Side-chain replacements in a minibinder for a SpoIIAA-like protein

The target, a SpoIIAA-like protein from Bacteroidota: MQRIFENSTLILDYDEEQSLIIQRWFGELTEEVYKKNMNILVEWVMKLPPVHFNIVYPNLMFTITPDLQEWTVENVFFPTKHKGLQKAAFIVPQEVFDQLIVEFLSIEQTMEENQNLFETKYFTSEKEAYLWFSEV

The starting minibinder, 79 residues long: FSEAQKELAKRLVQQAYAFTMQASEGVTIVSAGLKDATLEEGPDSLVATLEFEYRPDDAEDPDDIRRGRMRLRLRRRPQ

Folding the sequences together gives this model.
Amino acid sequence: MQRIFENSTLILDYDEEQSLIIQRWFGELTEEVYKKNMNILVEWVMKLPPVHFNIVYPNLMFTITPDLQEWTVENVFFPTKHKGLQKAAFIVPQEVFDQLIVEFLSIEQTMEENQNLFETKYFTSEKEAYLWFSEV
Amino acid sequence: FSEAQKELAKRLVQQAYAFTMQASEGVTIVSAGLKDATLEEGPDSLVATLEFEYRPDDAEDPDDIRRGRMRLRLRRRPQ
Repeated sequence: MQRIFENSTLILDYDEEQSLIIQRWFGELTEEVYKKNMNILVEWVMKLPPVHFNIVYPNLMFTITPDLQEWTVENVFFPTKHKGLQKAAFIVPQEVFDQLIVEFLSIEQTMEENQNLFETKYFTSEKEAYLWFSEV
Repeated sequence: FSEAQKELAKRLVQQAYAFTMQASEGVTIVSAGLKDATLEEGPDSLVATLEFEYRPDDAEDPDDIRRGRMRLRLRRRPQ
């Protein structure tokens, strides 16, 4: 595991052996900071060998509006489409659910026609994500 | 559900979508087809839905645009 980037709002770690990037988002995000950080992520994804797995610790205090989602599609998804991502694990600490007195049931991504789907799952720990990545 | 619980649900589905890179080979997300997240509130569950549009890369018709959804479900903890 190699730390490849760090500032006040984003940490990126890379594990070549596992074909994995870990993204840790934190601190106070603005739309401008989000875009800057995403551009840095894209630069790394394009430079590295294909990365098949992501672990993402989101910043849950930041709202990604429809306009910002559109920007993300055009500036992150499209340029990195060919880099071979297979699974993304979205880590939300159990404390978040406990503090708000809710339980996570599911997240489901569906498409009208049967297609190769990019898989995303929620976990409360990395251990569960690593187990999921190892499933065939 | 409280406003904080509803905001969590919306932010989770928005964040999950934004950080789910479009790495599914064979499709391209249509950015102009993205919709704001919507909520369905039940007595014990909360469902956040984000709709999006995509095009199969092998589609014969360039206007072959299809719908996708990301749906997140939370349940009220028993107290």

In the starting model, the binder's first helix lies across a largely hydrophobic surface that includes target W25, M38, I64, F77, F118 and Y122. Its first strand passes target V73 and K81, while its arginine-rich fourth strand pairs with the target backbone between E103 and E112. Residues below belong to the binder unless marked as the target's.

All structures and binding effects here are computational predictions, not experimental measurements. Each design is built on, and compared with, the best one so far, called the template.

1. True or false: T20W/R75N would outperform the template in binding the target. Prediction: false, it would fall far short. In the template, T20 hydrogen-bonds to target T120, and R75 forms a salt bridge with target E103. The variant has no reliable bound model. Crowding by tryptophan or loss of the charge pair could be responsible.

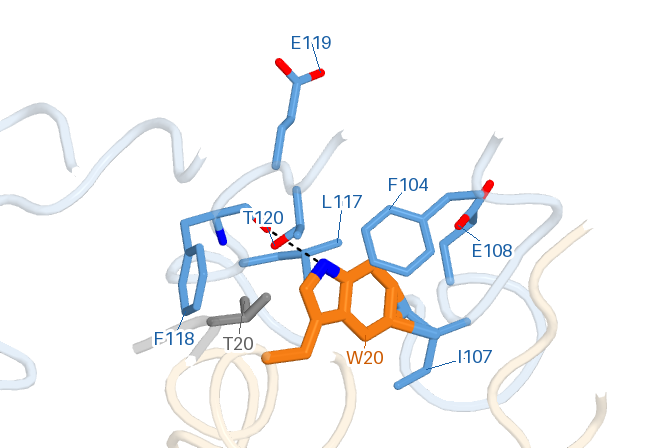
T20W near target F118 and T120, with the old side chain gray, the new one orange and target residues blue. The close-ups each come from a single predicted structure, whose polar contacts are dashed; only those that persist from model to model count as bonds in the text.

2. What is S31Y/Y54R likely to do to binding? Prediction: diminish it sharply. S31 only grazes target E70 and V73, while Y54 rests on target M111 and hydrogen-bonds to the target E112 backbone. The variant cannot be placed with confidence, leaving both the added bulk and the lost ring as suspects.

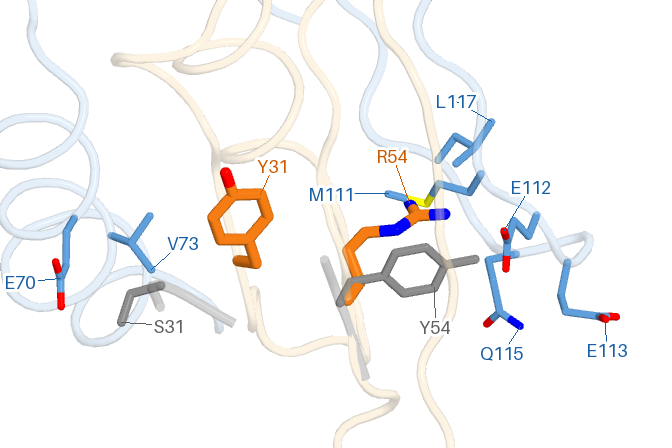
S31Y/Y54R overlaid on the template's pose, near target E70, V73, M111 and E112.

3. Any binding penalty from Y17F? Prediction: none, it's a bonus. On the first helix, Y17 contacts target Q69 and F77; phenylalanine keeps both and adds target V73. Dropping the hydroxyl probably suits this nonpolar patch, even though two fourth-strand contacts disappear. This design becomes the template.

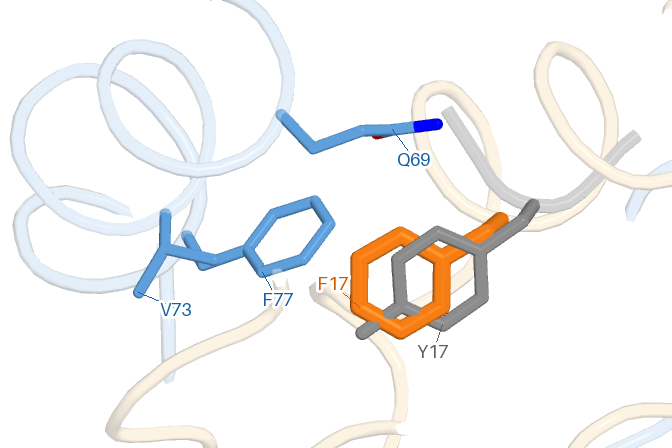
Y17F beside target Q69, V73 and F77.

4. Could Q5N/G33M give the binder a tighter hold? Prediction: no, a much looser one. Position 5 just brushes target L100 either way. In a loop, G33 hydrogen-bonds through its backbone to target E70, whereas methionine only leans against that residue. The loop may need glycine's flexibility, though neither replacement is tested alone.

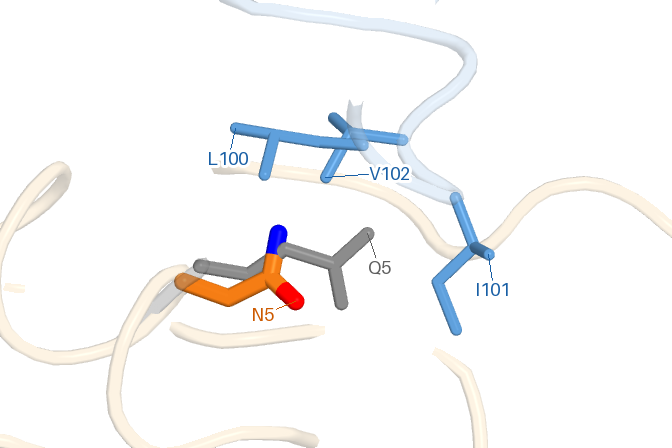
Q5N near target L100, I101 and V102.

5. True or false: I29R would bind better than the template. Prediction: false, it would do far worse. I29, on the first strand, nestles against target V73 and F77. With arginine, no dependable complex emerges, plausibly because a charge is costly to bury there.

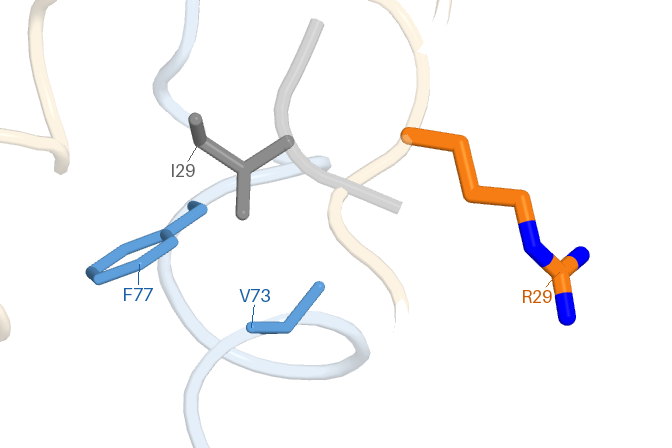
I29R overlaid on the template's pose, beside target V73 and F77.

6. What is L8W/A23I likely to do to binding? Prediction: weaken it greatly. Tryptophan keeps L8's contacts with target V96 and F97 and adds target L60 and L100. Loop residue 23 switches from target L85 to target L117 and F118. Meanwhile R11 and Q14 lose contacts, suggesting that the extra bulk unseats the helix.

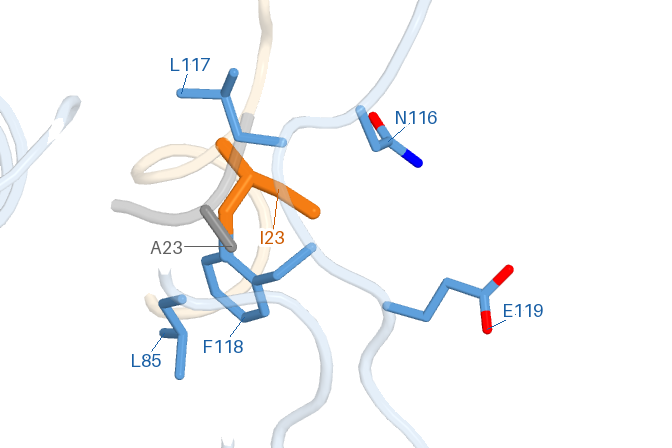
A23I near target L85, L117 and F118.

7. Any binding penalty from F52L? Prediction: yes, a penalty. F52, on the third strand, lies against target Q109, while leucine merely skims target M111 and L117. Other contacts come and go, but the smaller side chain may fill this space less well.

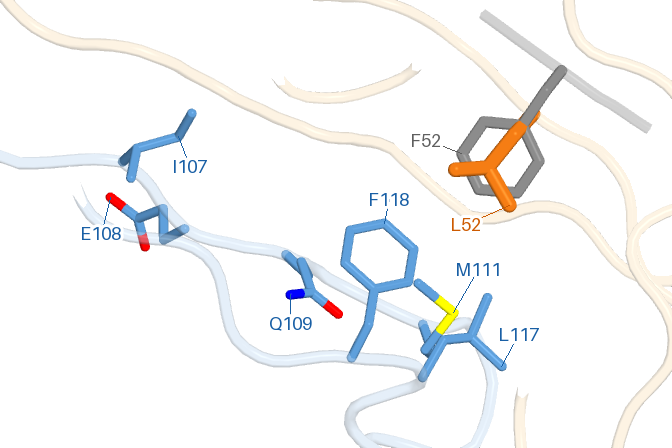
F52L near target Q109, M111 and L117.

8. Could T20A/V27Y tighten the binder's hold? Prediction: no, it loosens it drastically. T20 touches target A88 and hydrogen-bonds to target T120; V27 sits at the edge of target K81 and L117. Alanine lacks the hydroxyl and tyrosine may not fit, but without a trustworthy pose both explanations remain guesses.

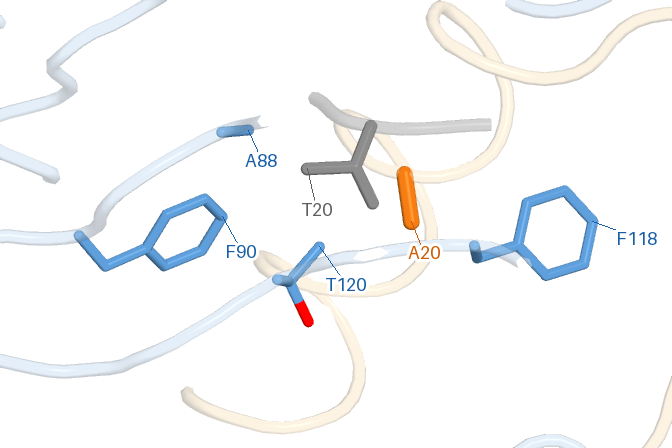
T20A near target A88, F118 and T120.

9. True or false: S31N/G33H would outperform the template. Prediction: false, it would trail by a wide margin. Asparagine loses S31's hydrogen bond to target E70. Histidine bonds to that glutamate and touches target P66, yet R11, Q14 and I29 each lose a contact. Again, the loop may tolerate bulk poorly.

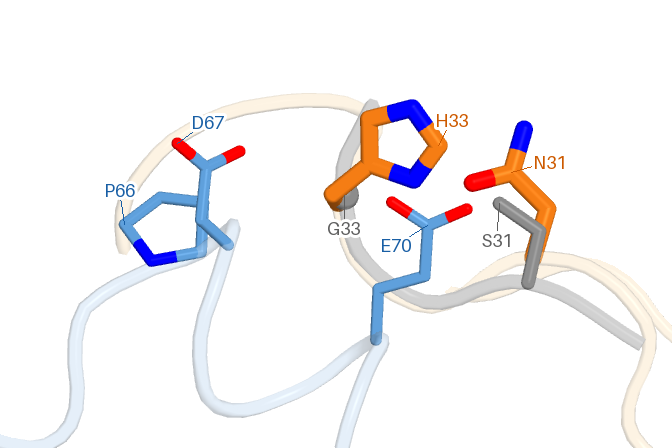
S31N/G33H beside target P66, D67 and E70.

10. What is F19S likely to do to binding? Prediction: diminish it severely. F19 reaches from the helix into a pocket of target W25, M38 and V56. Small, polar serine would presumably leave that pocket unfilled, and no convincing bound arrangement is found.

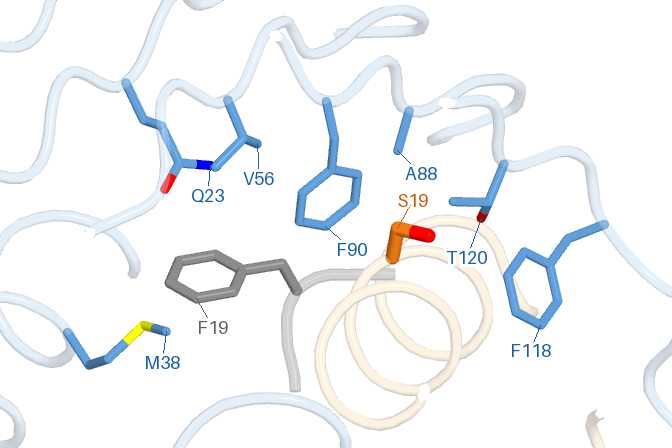
F19S overlaid on the template's pose, near target M38, V56 and F90.

11. Any binding penalty from Q5E/S24P? Prediction: none, it's a gain. Two glancing contacts become fuller: E5 settles against target L100, and P24 against target F118, with target L117 as well. Proline offers a nonpolar ring and may stiffen its loop, but either replacement could supply the benefit. Both join the template.

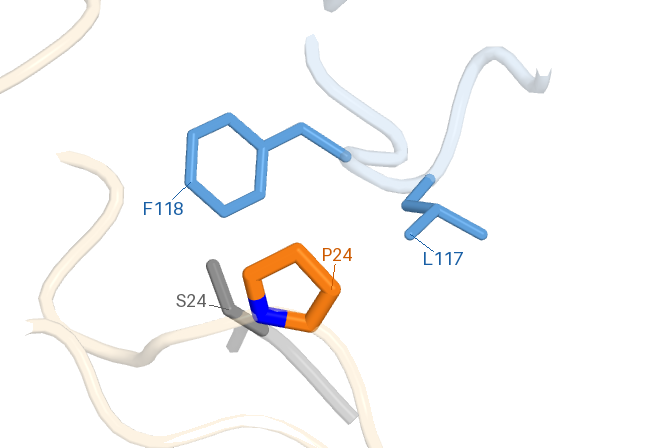
S24P beside target L117 and F118.

12. Could R71E give a tighter hold? Prediction: no, the hold stays similar. R71 pairs with the target S106 backbone and forms a salt bridge with target E108; glutamate hardly reaches either. R77 gains a hydrogen bond to target F97, but the contacts don't clearly explain the tie.

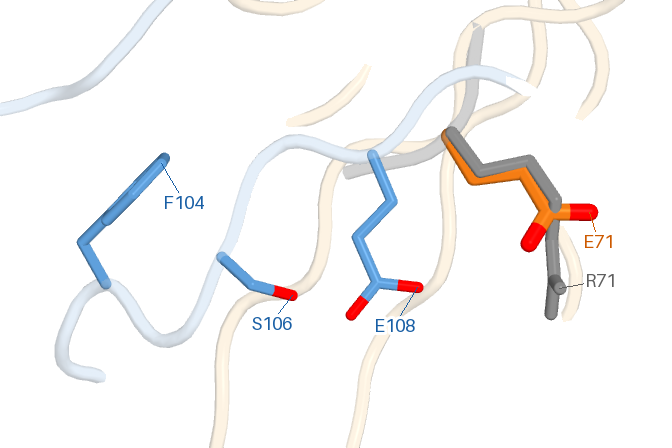
R71E near target F104, S106 and E108.

13. True or false: R11N/R66K would outperform the template. Prediction: false, it would underperform. On the helix, asparagine keeps R11's hydrogen bond to the target L60 backbone, but trades packing against target M61 for a bond to target T63. Lysine loses R66's faint contact with target E113. The longer side chain at 11 may matter.

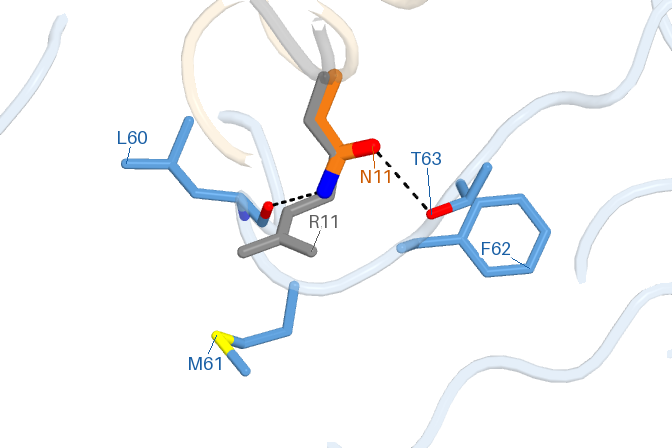
R11N beside target L60, M61 and T63.

14. What is R11N/T20A likely to do to binding? Prediction: diminish it. N11 makes the same trade, while A20 still touches target F118 but loses the hydrogen bond to target T120. The shared R11N is a plausible cause, leaving alanine's own effect unclear.

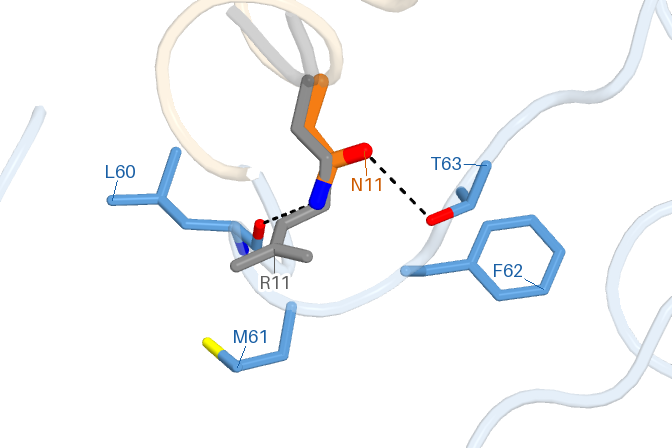
R11N with target residues L60 through T63.

15. Any binding penalty from E3A? Prediction: none, and no bonus either. Neither side chain at this helix position makes lasting contact with the target, which probably explains the indifference. The template keeps E3.

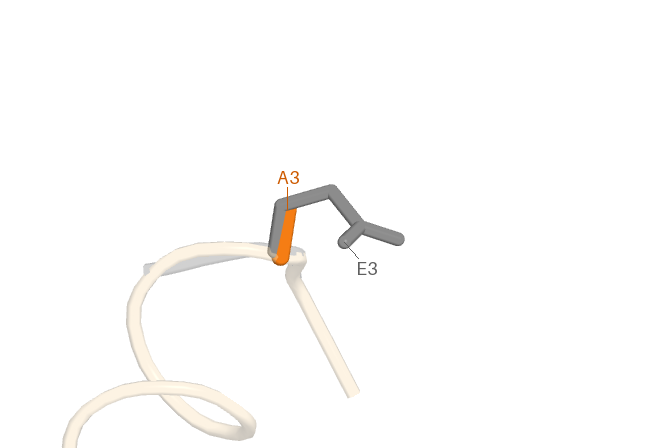
E3A, with no target residue close enough to draw.

16. Could Q14S/I29V strengthen the binder's hold? Prediction: no, the hold is looser. Serine retains Q14's backbone hydrogen bond to target Q69 but no longer reaches target I64. Valine still meets target V73 and F77. Shortening either side chain may thin the packing, and G33 also loses its bond to target E70.

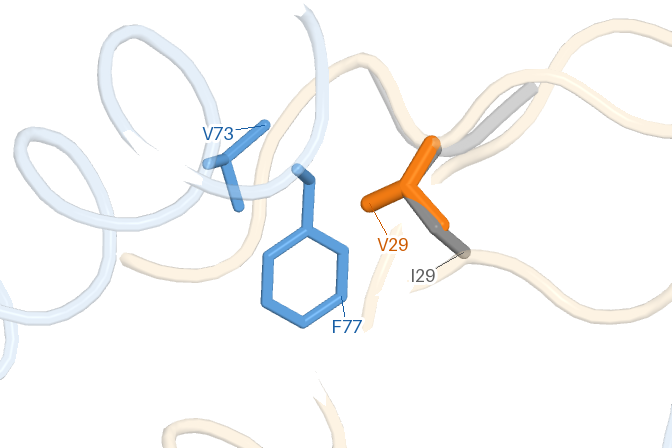
I29V beside target V73 and F77.

17. True or false: R66K alone would outperform the template. Prediction: false, the two would tie. This fourth-strand position loses its marginal contact with target E113, and D57 its salt bridge with target K81, at no evident cost. That points to R11N as the likely liability in design 13.

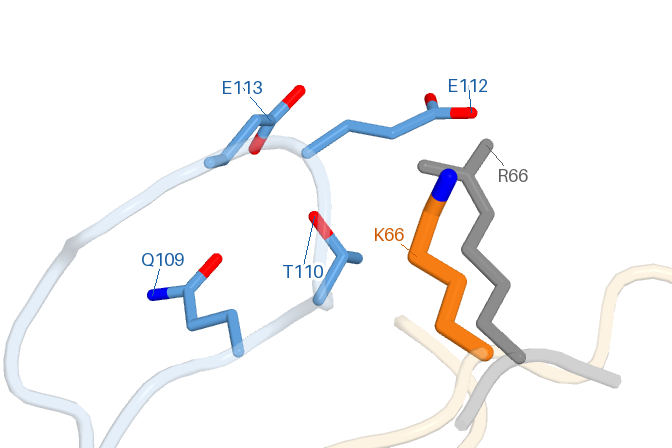
R66K near target E112 and E113.

The best design carries Q5E/Y17F/S24P, has a confidently modelled interface and is predicted to bind far better than the start: FSEAEKELAKRLVQQAFAFTMQAPEGVTIVSAGLKDATLEEGPDSLVATLEFEYRPDDAEDPDDIRRGRMRLRLRRRPQ

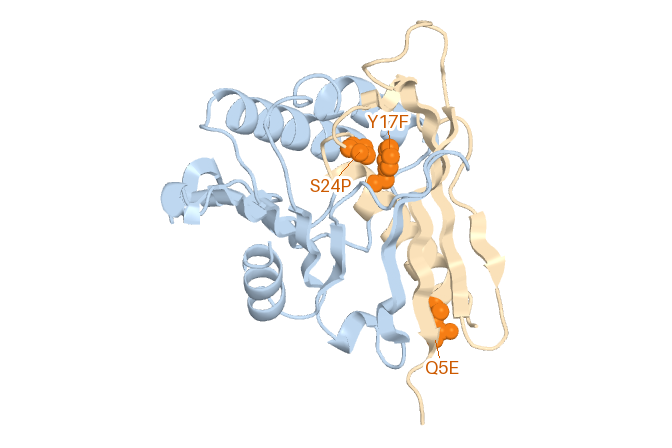
The final complex, with the target pale blue, the binder pale orange and the Q5E/Y17F/S24P side chains as orange spheres.

So what does this target want? The predictions favor well-fitted nonpolar side chains: F19 in the pocket of target W25, M38 and V56, and F17 and I29 against target V73 and F77. They also prefer phenylalanine to leucine at 52. Paired replacements support E5 together with P24 and a long arginine at 11, and more tentatively glycine at 33 and a hydrogen-bonding threonine at 20.

The fourth strand contributes backbone pairing, though its modelled register shifts between the starting and final designs, and it tolerates R66K and R71E. The changes the predictions argue against are shrinking F19 to a polar residue, putting arginine at 29, and adding bulk around the helix and nearby loops, where new contacts can come at the expense of existing ones.